Scientist: The target is a transcription factor from cotton, Gossypium, possibly a single domain of it: MDNQSTTTLEEVAAARPSNSSSAATARISDLQLDVKVMGNNDVMIRVQSENVNYPGARLMSALRDLEFQVHHASMSCVNGLMLQDIVAKIPYGLTTEEAIKSALLWKLQQ

The starting binder is an antibody Fv: VH: EVTLKESGPALVKPTQTLTLTCTFSGFPPTNLVTMVGWIRQPPGKALEWLANIIEGGFIVYNPSLKNRLTISKDTSKNQVVLTMTNMDPVDTATYYCARETPQATDVWGQGTMVTVSS VL: DIQMTQSPSSLSASVGDRVTITCLASEDINNNLAWYQQKPGKAPKLLIYAADNLESGVPSRFSGSGSGTDYTLTISSLQPEDFATYYCQQTDSFTYTFGGGTKVEIK

Predicted complex (target, then binder):
Amino acid sequence: MDNQSTTTLEEVAAARPSNSSSAATARISDLQLDVKVMGNNDVMIRVQSENVNYPGARLMSALRDLEFQVHHASMSCVNGLMLQDIVAKIPYGLTTEEAIKSALLWKLQQ
Amino acid sequence: EVTLKESGPALVKPTQTLTLTCTFSGFPPTNLVTMVGWIRQPPGKALEWLANIIEGGFIVYNPSLKNRLTISKDTSKNQVVLTMTNMDPVDTATYYCARETPQATDVWGQGTMVTVSS
Amino acid sequence: DIQMTQSPSSLSASVGDRVTITCLASEDINNNLAWYQQKPGKAPKLLIYAADNLESGVPSRFSGSGSGTDYTLTISSLQPEDFATYYCQQTDSFTYTFGGGTKVEIK
């Protein structure tokens, strides 16, 4: 499946979110995030989204900003659906699955 | 509609601890993560961010004030509580609670004036 | 911490003028910038989020632009009700910071 946008510059501009009433509209469509904390301070992260607005680059930036030490990353696009799997060491201060999920969503929704 | 309301003492003596409560309601359904934050503004001066608490309990403090601040959330009462120790007259300000989203502080409380004096 | 330098600190302008306010970040904030209007005795009101997105209900004479470290709020035709102080805020890091404010006075 083609996971690269062939959209013209005008179409990219027209796709900008502009319909939020009081909160910034998330730029990632159809986002599903699963987080599983493993022993030895490791985490498995699965992100599923539409392949729009560079979801691979956005996830890596979020992981960098939150100081995750990434051990493994994989990315695939199937029928326009981007699937990313991460194994990483949990940074100090993000000790629960709920806290990790919230912090990642925060960065991904910027 | 989201509302936030600050409550707490209007007058605090130097060295005392300030406790402010933010009561909020009307969280609209959203796939955005939200935070509740505290911001203050001394009379005639700029806004200064104090602390945020994100869903899931992740907490961030203004580094210049972190040793004086504690923020906590009581989800059973839809409340966020800020405690600031060792108050000084320079801490006299209007204190706001607000809702944060990843892109902005989009809903503000009306603010509560706290005066620190003997 | 990311420092936000806002200029000018104050300005005076006439109704109908184009007003420009700038905000400089100490490092790239990736368009994670918001603009607020505050009238005396009131809480701030969100105008612009993510550098250039107009909040619902905000008049279209307000616009934001910029990227990297340099951001601008523009009021295309100043109105009497635009007398206020304007603040920028970076949201790139979790340690939010505000600019020092720009007081806009109507002649």

Where do they meet?

Colleague: On a mostly helical patch around target W106, K107, Q109 and the terminal Q110, extending to S102 and the loop residue L94. HC and LC mark the binder's heavy and light chains, each numbered sequentially. The structures are models, so every effect on binding is a prediction rather than a measurement.

Scientist: The starting design is our template until a variant outranks it. What does HC D106L do?

Colleague: This CDR-H3 aspartate has no steady contact with the target. With leucine, predicted affinity falls sharply, and the binder cannot be placed reliably. Contacts don't explain it, though the aspartate may support the loop's shape.

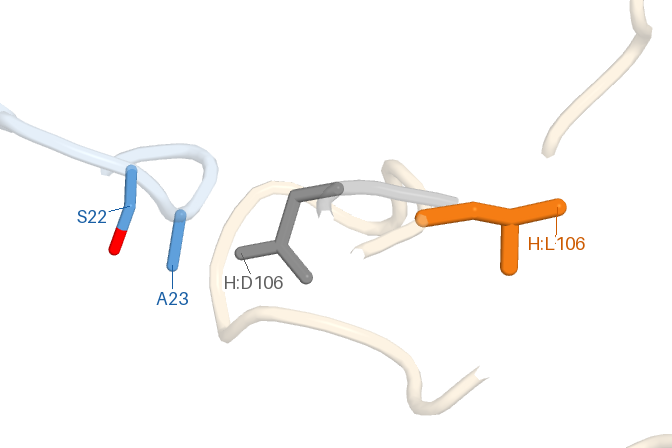
HC D106L near target S22 and A23, overlaid on the earlier pose, with the old side chain gray, the new one orange and target residues blue. Here and below, any dashes link polar atoms that lie close in one sampled model; only those that persist from model to model count as bonds in the text.

Scientist: And HC T101Q, in the same loop?

Colleague: The threonine only grazes target W106. The variant ranks about level with the template. Glutamine also grazes that ring, and in a shifted pose LC Y96 gains a hydrogen bond to it, while HC N31, L32 and V33 lose their contacts with target Q109. Gain and loss may cancel.

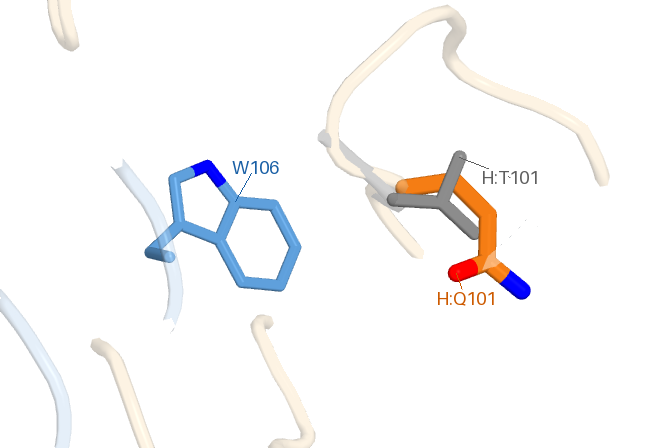
HC T101Q beside target W106.

Scientist: What about HC Q103D?

Colleague: This CDR-H3 glutamine lightly touches target A24, T25, R27 and Q109. Aspartate ranks far lower and leaves no dependable pose. Despite the nearby arginine, a shorter, charged side chain seems to fit poorly, perhaps because it is costly to shield from water.

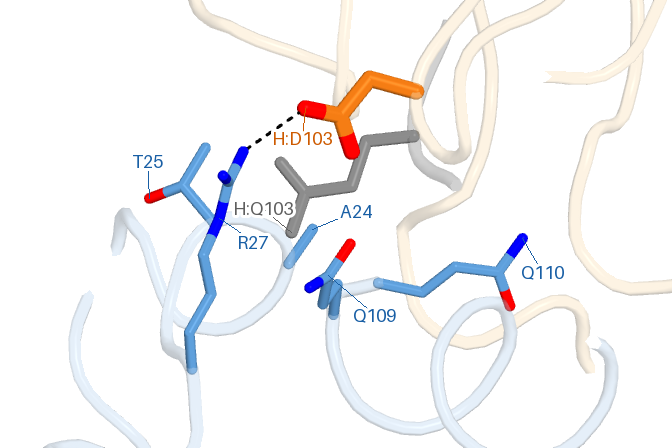
HC Q103D with target A24, T25, R27, Q109 and Q110.

Scientist: On the light chain, how does LC D92T fare?

Colleague: The aspartate, in CDR-L3, makes a backbone hydrogen bond to target K107. Threonine is predicted to destabilize the complex. Its contacts are uncertain, but losing a negative charge near that lysine could matter.

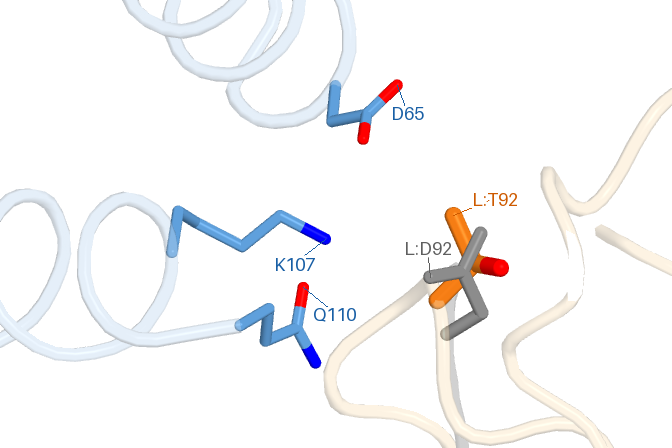
LC D92T with target D65, K107 and Q110.

Scientist: And LC D92L?

Colleague: It replaces the same partner of target K107. Predicted affinity falls steeply, again without a trustworthy pose. Both mutations remove the charge, and leucine may cost more because it also brings hydrophobic bulk into polar surroundings.

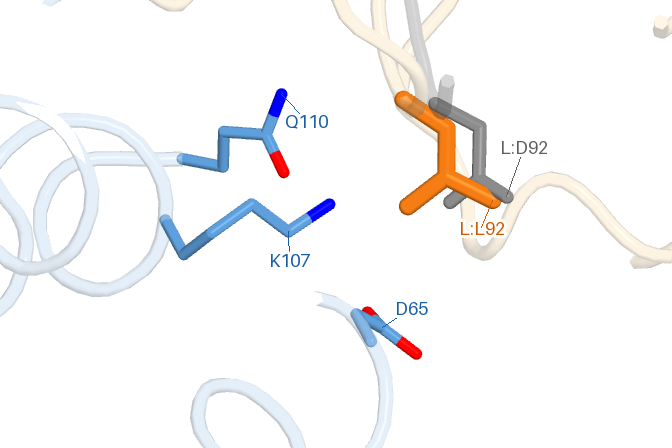
LC D92L overlaid near target D65, K107 and Q110.

Scientist: What happens with LC S56R?

Colleague: This CDR-L2 serine brushes target S21. Predicted affinity is essentially unchanged. The pose shifts and arginine finds no lasting partner, which suggests a peripheral position.

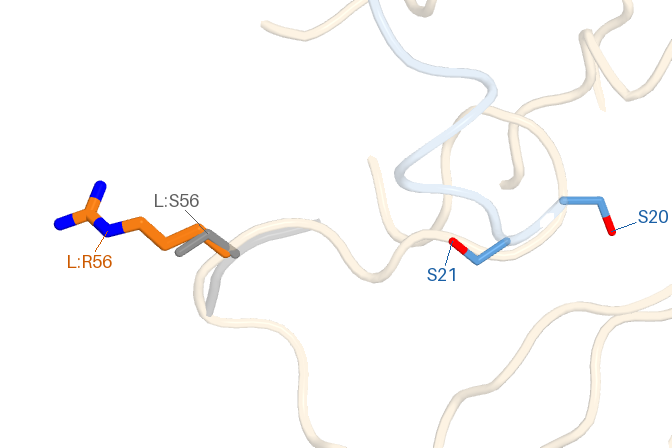
LC S56R near target S20 and S21.

Scientist: And next door, LC E55A?

Colleague: The glutamate makes only glancing contact with target S22. Alanine ranks about the same. The binder moves and alanine has no steady target contact, so the charge here probably contributes little.

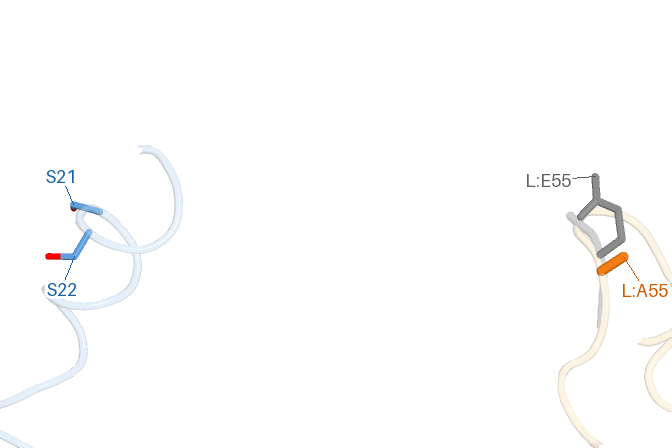
LC E55A near target S21 and S22.

Scientist: HC F58Y adds a hydroxyl. What follows?

Colleague: The phenylalanine, in CDR-H2, rests against target L94. The mutation is predicted neither to stabilize nor to destabilize the complex appreciably. Tyrosine keeps that contact and also reaches target A103, but the shared aromatic ring seems to do the work. The template keeps phenylalanine.

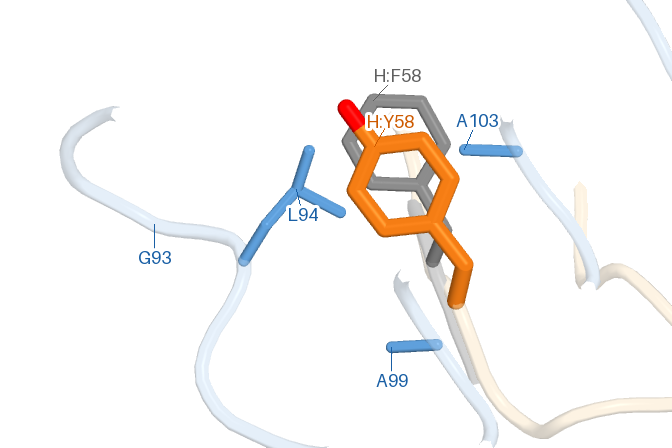
HC F58Y with target G93, L94, A99 and A103.

Scientist: How about HC P102V?

Colleague: This CDR-H3 proline nestles against target W106, Q109 and Q110, with a backbone hydrogen bond to the last. Valine ranks far lower, and no reliable arrangement emerges. It is similar in size but lacks the ring that restrains the backbone, so the loop may lose its shape.

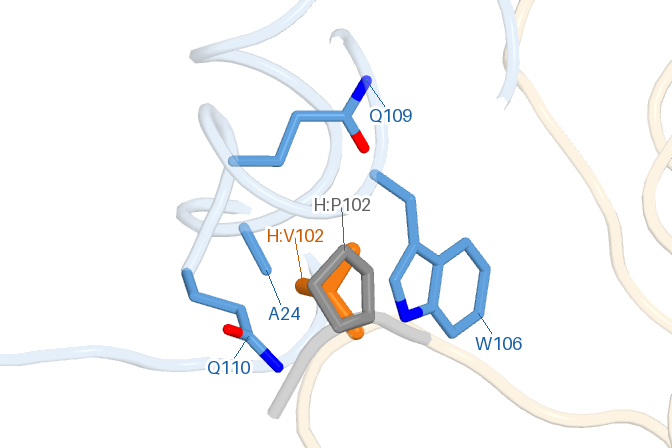
HC P102V with target A24, W106, Q109 and Q110.

Scientist: What does a charge in CDR-H1 do, with HC L32E?

Colleague: The leucine lies against target A24, A26 and Q109. Predicted affinity holds roughly steady. Glutamate has no stable contact, and as the pose shifts, HC N31 and V33 lose their backbone hydrogen bonds to target Q109. Meanwhile HC E100 meets target W106 and LC Y96 hydrogen-bonds to it, which may compensate, much as with HC T101Q.

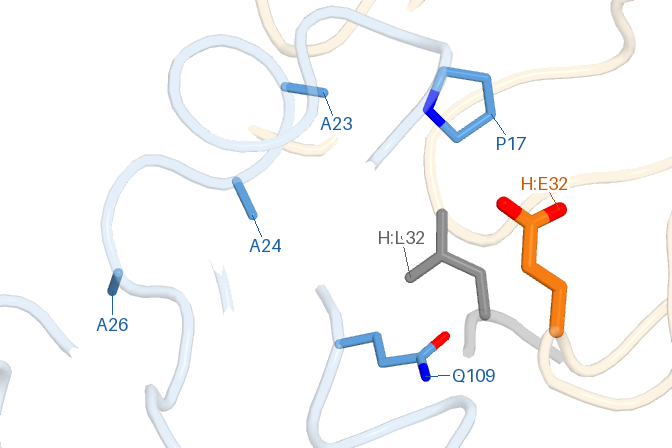
HC L32E with target A24, A26 and Q109.

Scientist: Back at the proline, what about HC P102L?

Colleague: The ring being replaced sits among target W106, Q109 and Q110. Leucine is predicted to destabilize the complex greatly. Its placement is unresolved, but a longer, flexible side chain presumably cannot reproduce proline's compact fit.

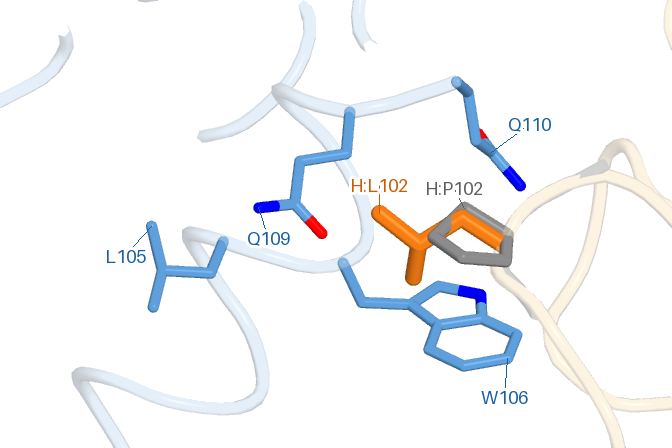
HC P102L overlaid near target L105, W106, Q109 and Q110.

Scientist: And HC P102I?

Colleague: The same proline contacts are involved. Predicted affinity falls far below the template's, with no credible pose. Valine, leucine and isoleucine all fare alike, suggesting that proline's geometry matters more than hydrophobicity alone.

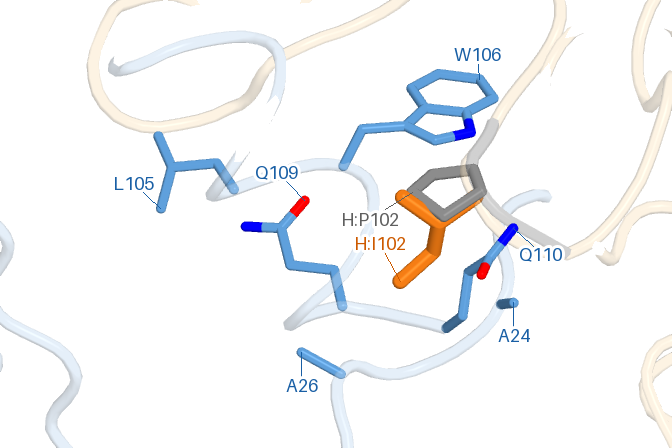
HC P102I overlaid near target W106, Q109 and Q110.

Scientist: What does LC S56K do?

Colleague: This is the serine that skims target S21. The ranking hardly moves. Like arginine, lysine has no steady partner in a shifted pose and probably stays in solvent. The starting design remains the template.

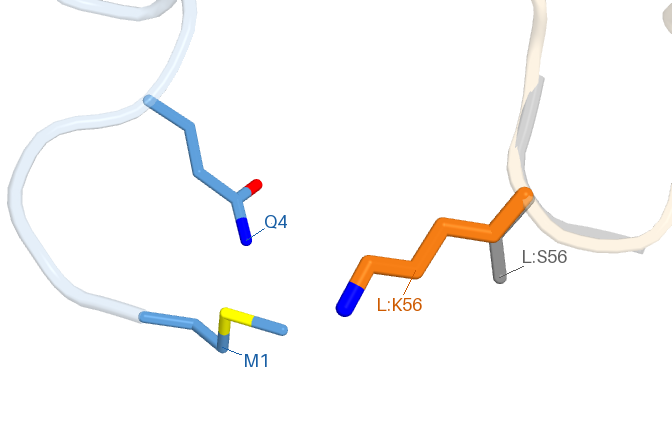
LC S56K with target M1 and Q4.

Scientist: How does LC Y96R fare?

Colleague: This CDR-L3 tyrosine just reaches target W106. Arginine ranks higher, and the variant becomes the template. In the adjusted pose, arginine packs against that tryptophan, and LC D92 gains a backbone hydrogen bond to target Q110. A flat, positive guanidinium group can interact favorably with an indole ring, so a cation–pi interaction is a plausible reason.

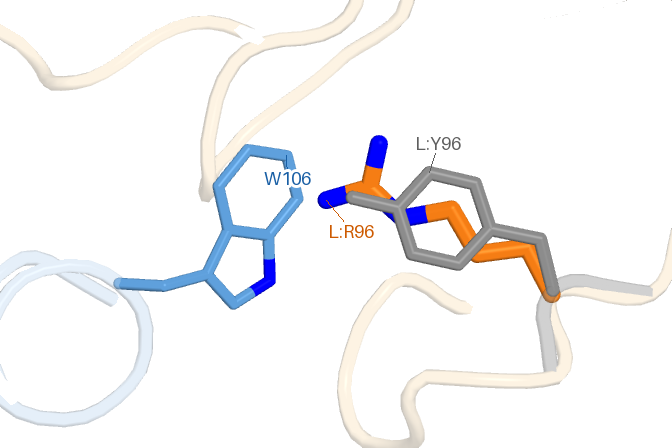
LC Y96R beside target W106.

Scientist: With that arginine in place, what about HC N31I?

Colleague: In this template the CDR-H1 asparagine touches target V12 and R16 and makes a backbone hydrogen bond to target Q109. Predicted affinity falls sharply. Isoleucine holds no steady contact, and the pose moves, with HC P102 taking over from LC D92 in backbone bonding to target Q110. The small polar residue may help seat CDR-H1, so it stays.

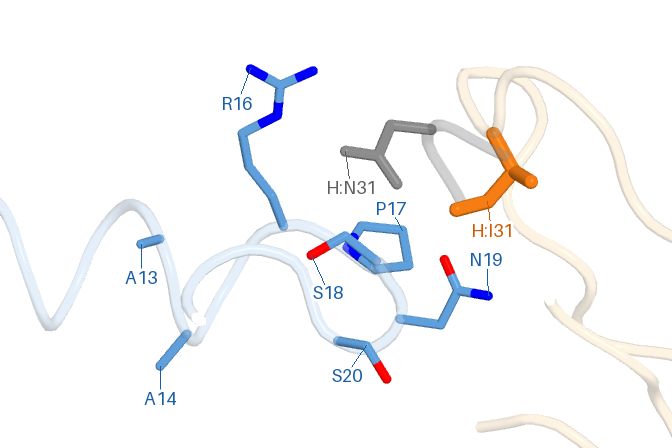
HC N31I near target A13, A14 and R16 through S20.

Scientist: And HC I54S?

Colleague: The isoleucine, in CDR-H2, leans on target S102 and W106. Serine is predicted to stabilize the complex and joins LC Y96R in the template. It hydrogen-bonds to target S102, while HC E55 loses its backbone bond there. As the binder resettles, HC G56 forms a backbone-to-backbone hydrogen bond with target A99, and HC F58 gains packing against target A99 and S102. The smaller, polar side chain probably lets the loop lie closer to the helix.

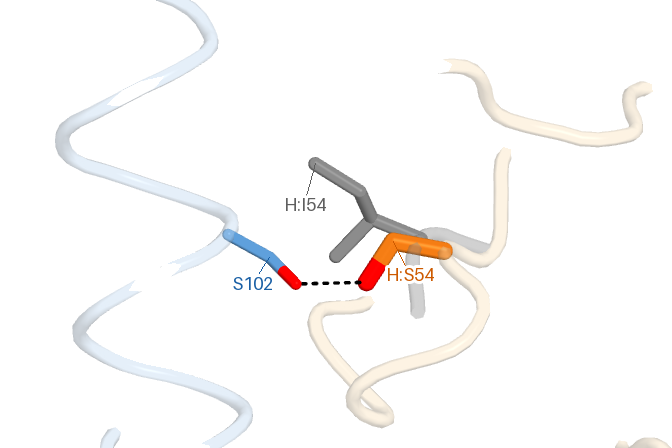
HC I54S beside target S102.

Scientist: What happens with HC G56E in that loop?

Colleague: The glycine makes that main-chain bond with target A99. Glutamate ranks lower, so glycine stays. The new side chain contacts target E98 and S102 and hydrogen-bonds to the latter, but the glycine's bond is gone. HC S54 also loses its bond to target S102, and HC F58 its packing against target A99 and S102. Glutamate seems to displace a better set of interactions.

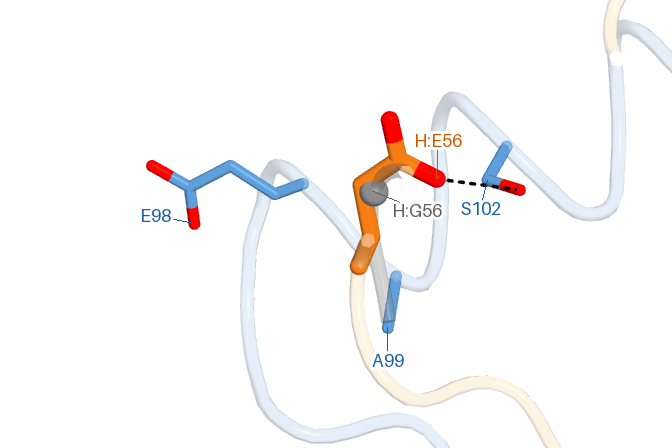
HC G56E with target E98, A99 and S102.

Scientist: And HC V33L?

Colleague: This CDR-H1 valine sits against target L105 and W106, with a backbone hydrogen bond to target Q109. Leucine is predicted to destabilize the complex severely. It touches target L105 and Q109 but loses the tryptophan and the hydrogen bond. In the shifted pose, HC L32 trades target Q109 for target K101 and L105, HC F58 leaves target S102, and HC P102 leaves target Q109. One extra carbon apparently pushes several loops out of register.

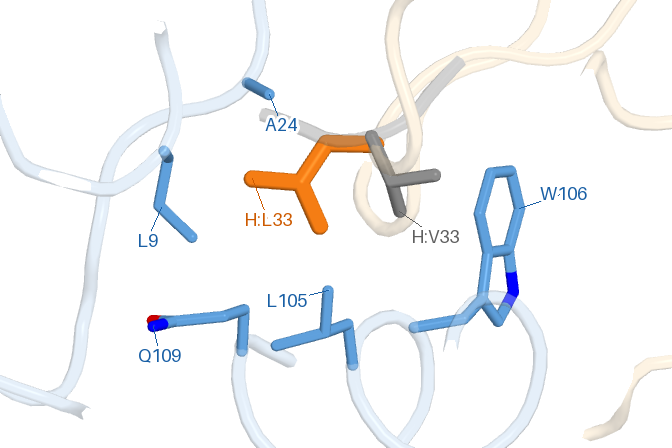
HC V33L with target L105, W106 and Q109.

Scientist: Which design comes out best overall?

Colleague: The one carrying HC I54S/LC Y96R, which ranks far higher than the start and has a confidently modeled interface: VH: EVTLKESGPALVKPTQTLTLTCTFSGFPPTNLVTMVGWIRQPPGKALEWLANISEGGFIVYNPSLKNRLTISKDTSKNQVVLTMTNMDPVDTATYYCARETPQATDVWGQGTMVTVSS VL: DIQMTQSPSSLSASVGDRVTITCLASEDINNNLAWYQQKPGKAPKLLIYAADNLESGVPSRFSGSGSGTDYTLTISSLQPEDFATYYCQQTDSFTRTFGGGTKVEIK

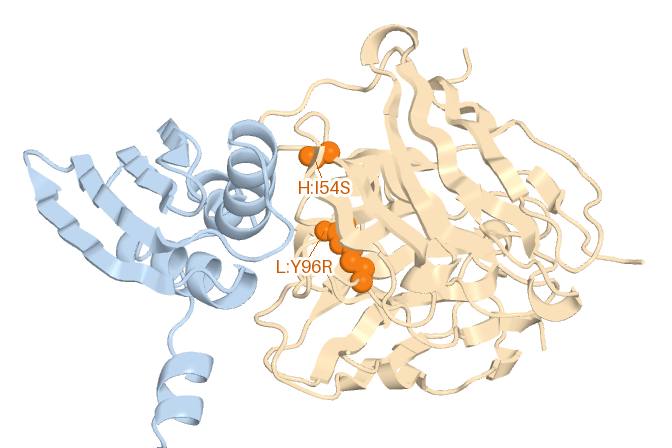
The whole final complex, with the target pale blue, the binder pale orange and the side chains of HC I54S/LC Y96R as orange spheres.

Scientist: So what does this target want from a binder?

Colleague: The predictions favor surrounding target W106 with closely fitting side chains: HC V33, M35, E100 and P102, the aromatic LC F94, and arginine at LC 96. Backbone hydrogen bonds secure the neighboring residues, linking HC N31 and V33 to target Q109, LC T91 and D92 to target Q110, and LC D92 to target K107. Along target A99 and S102, they favor a close-lying CDR-H2, with a small hydrogen-bonding serine at HC 54, glycine at HC 56 and an aromatic ring at HC 58. Glutamine at HC 103 adds a hydrogen bond to target R27 in the final model.

They disfavor extra bulk at HC 33, aliphatic replacements for HC P102, and the acidic mutations HC G56E and HC Q103D. They also favor keeping HC N31, HC D106 and LC D92 over hydrophobic substitutes, even though HC D106 has no steady target contact. Changing the charge at the rim, at LC 55 or LC 56, is expected to do little.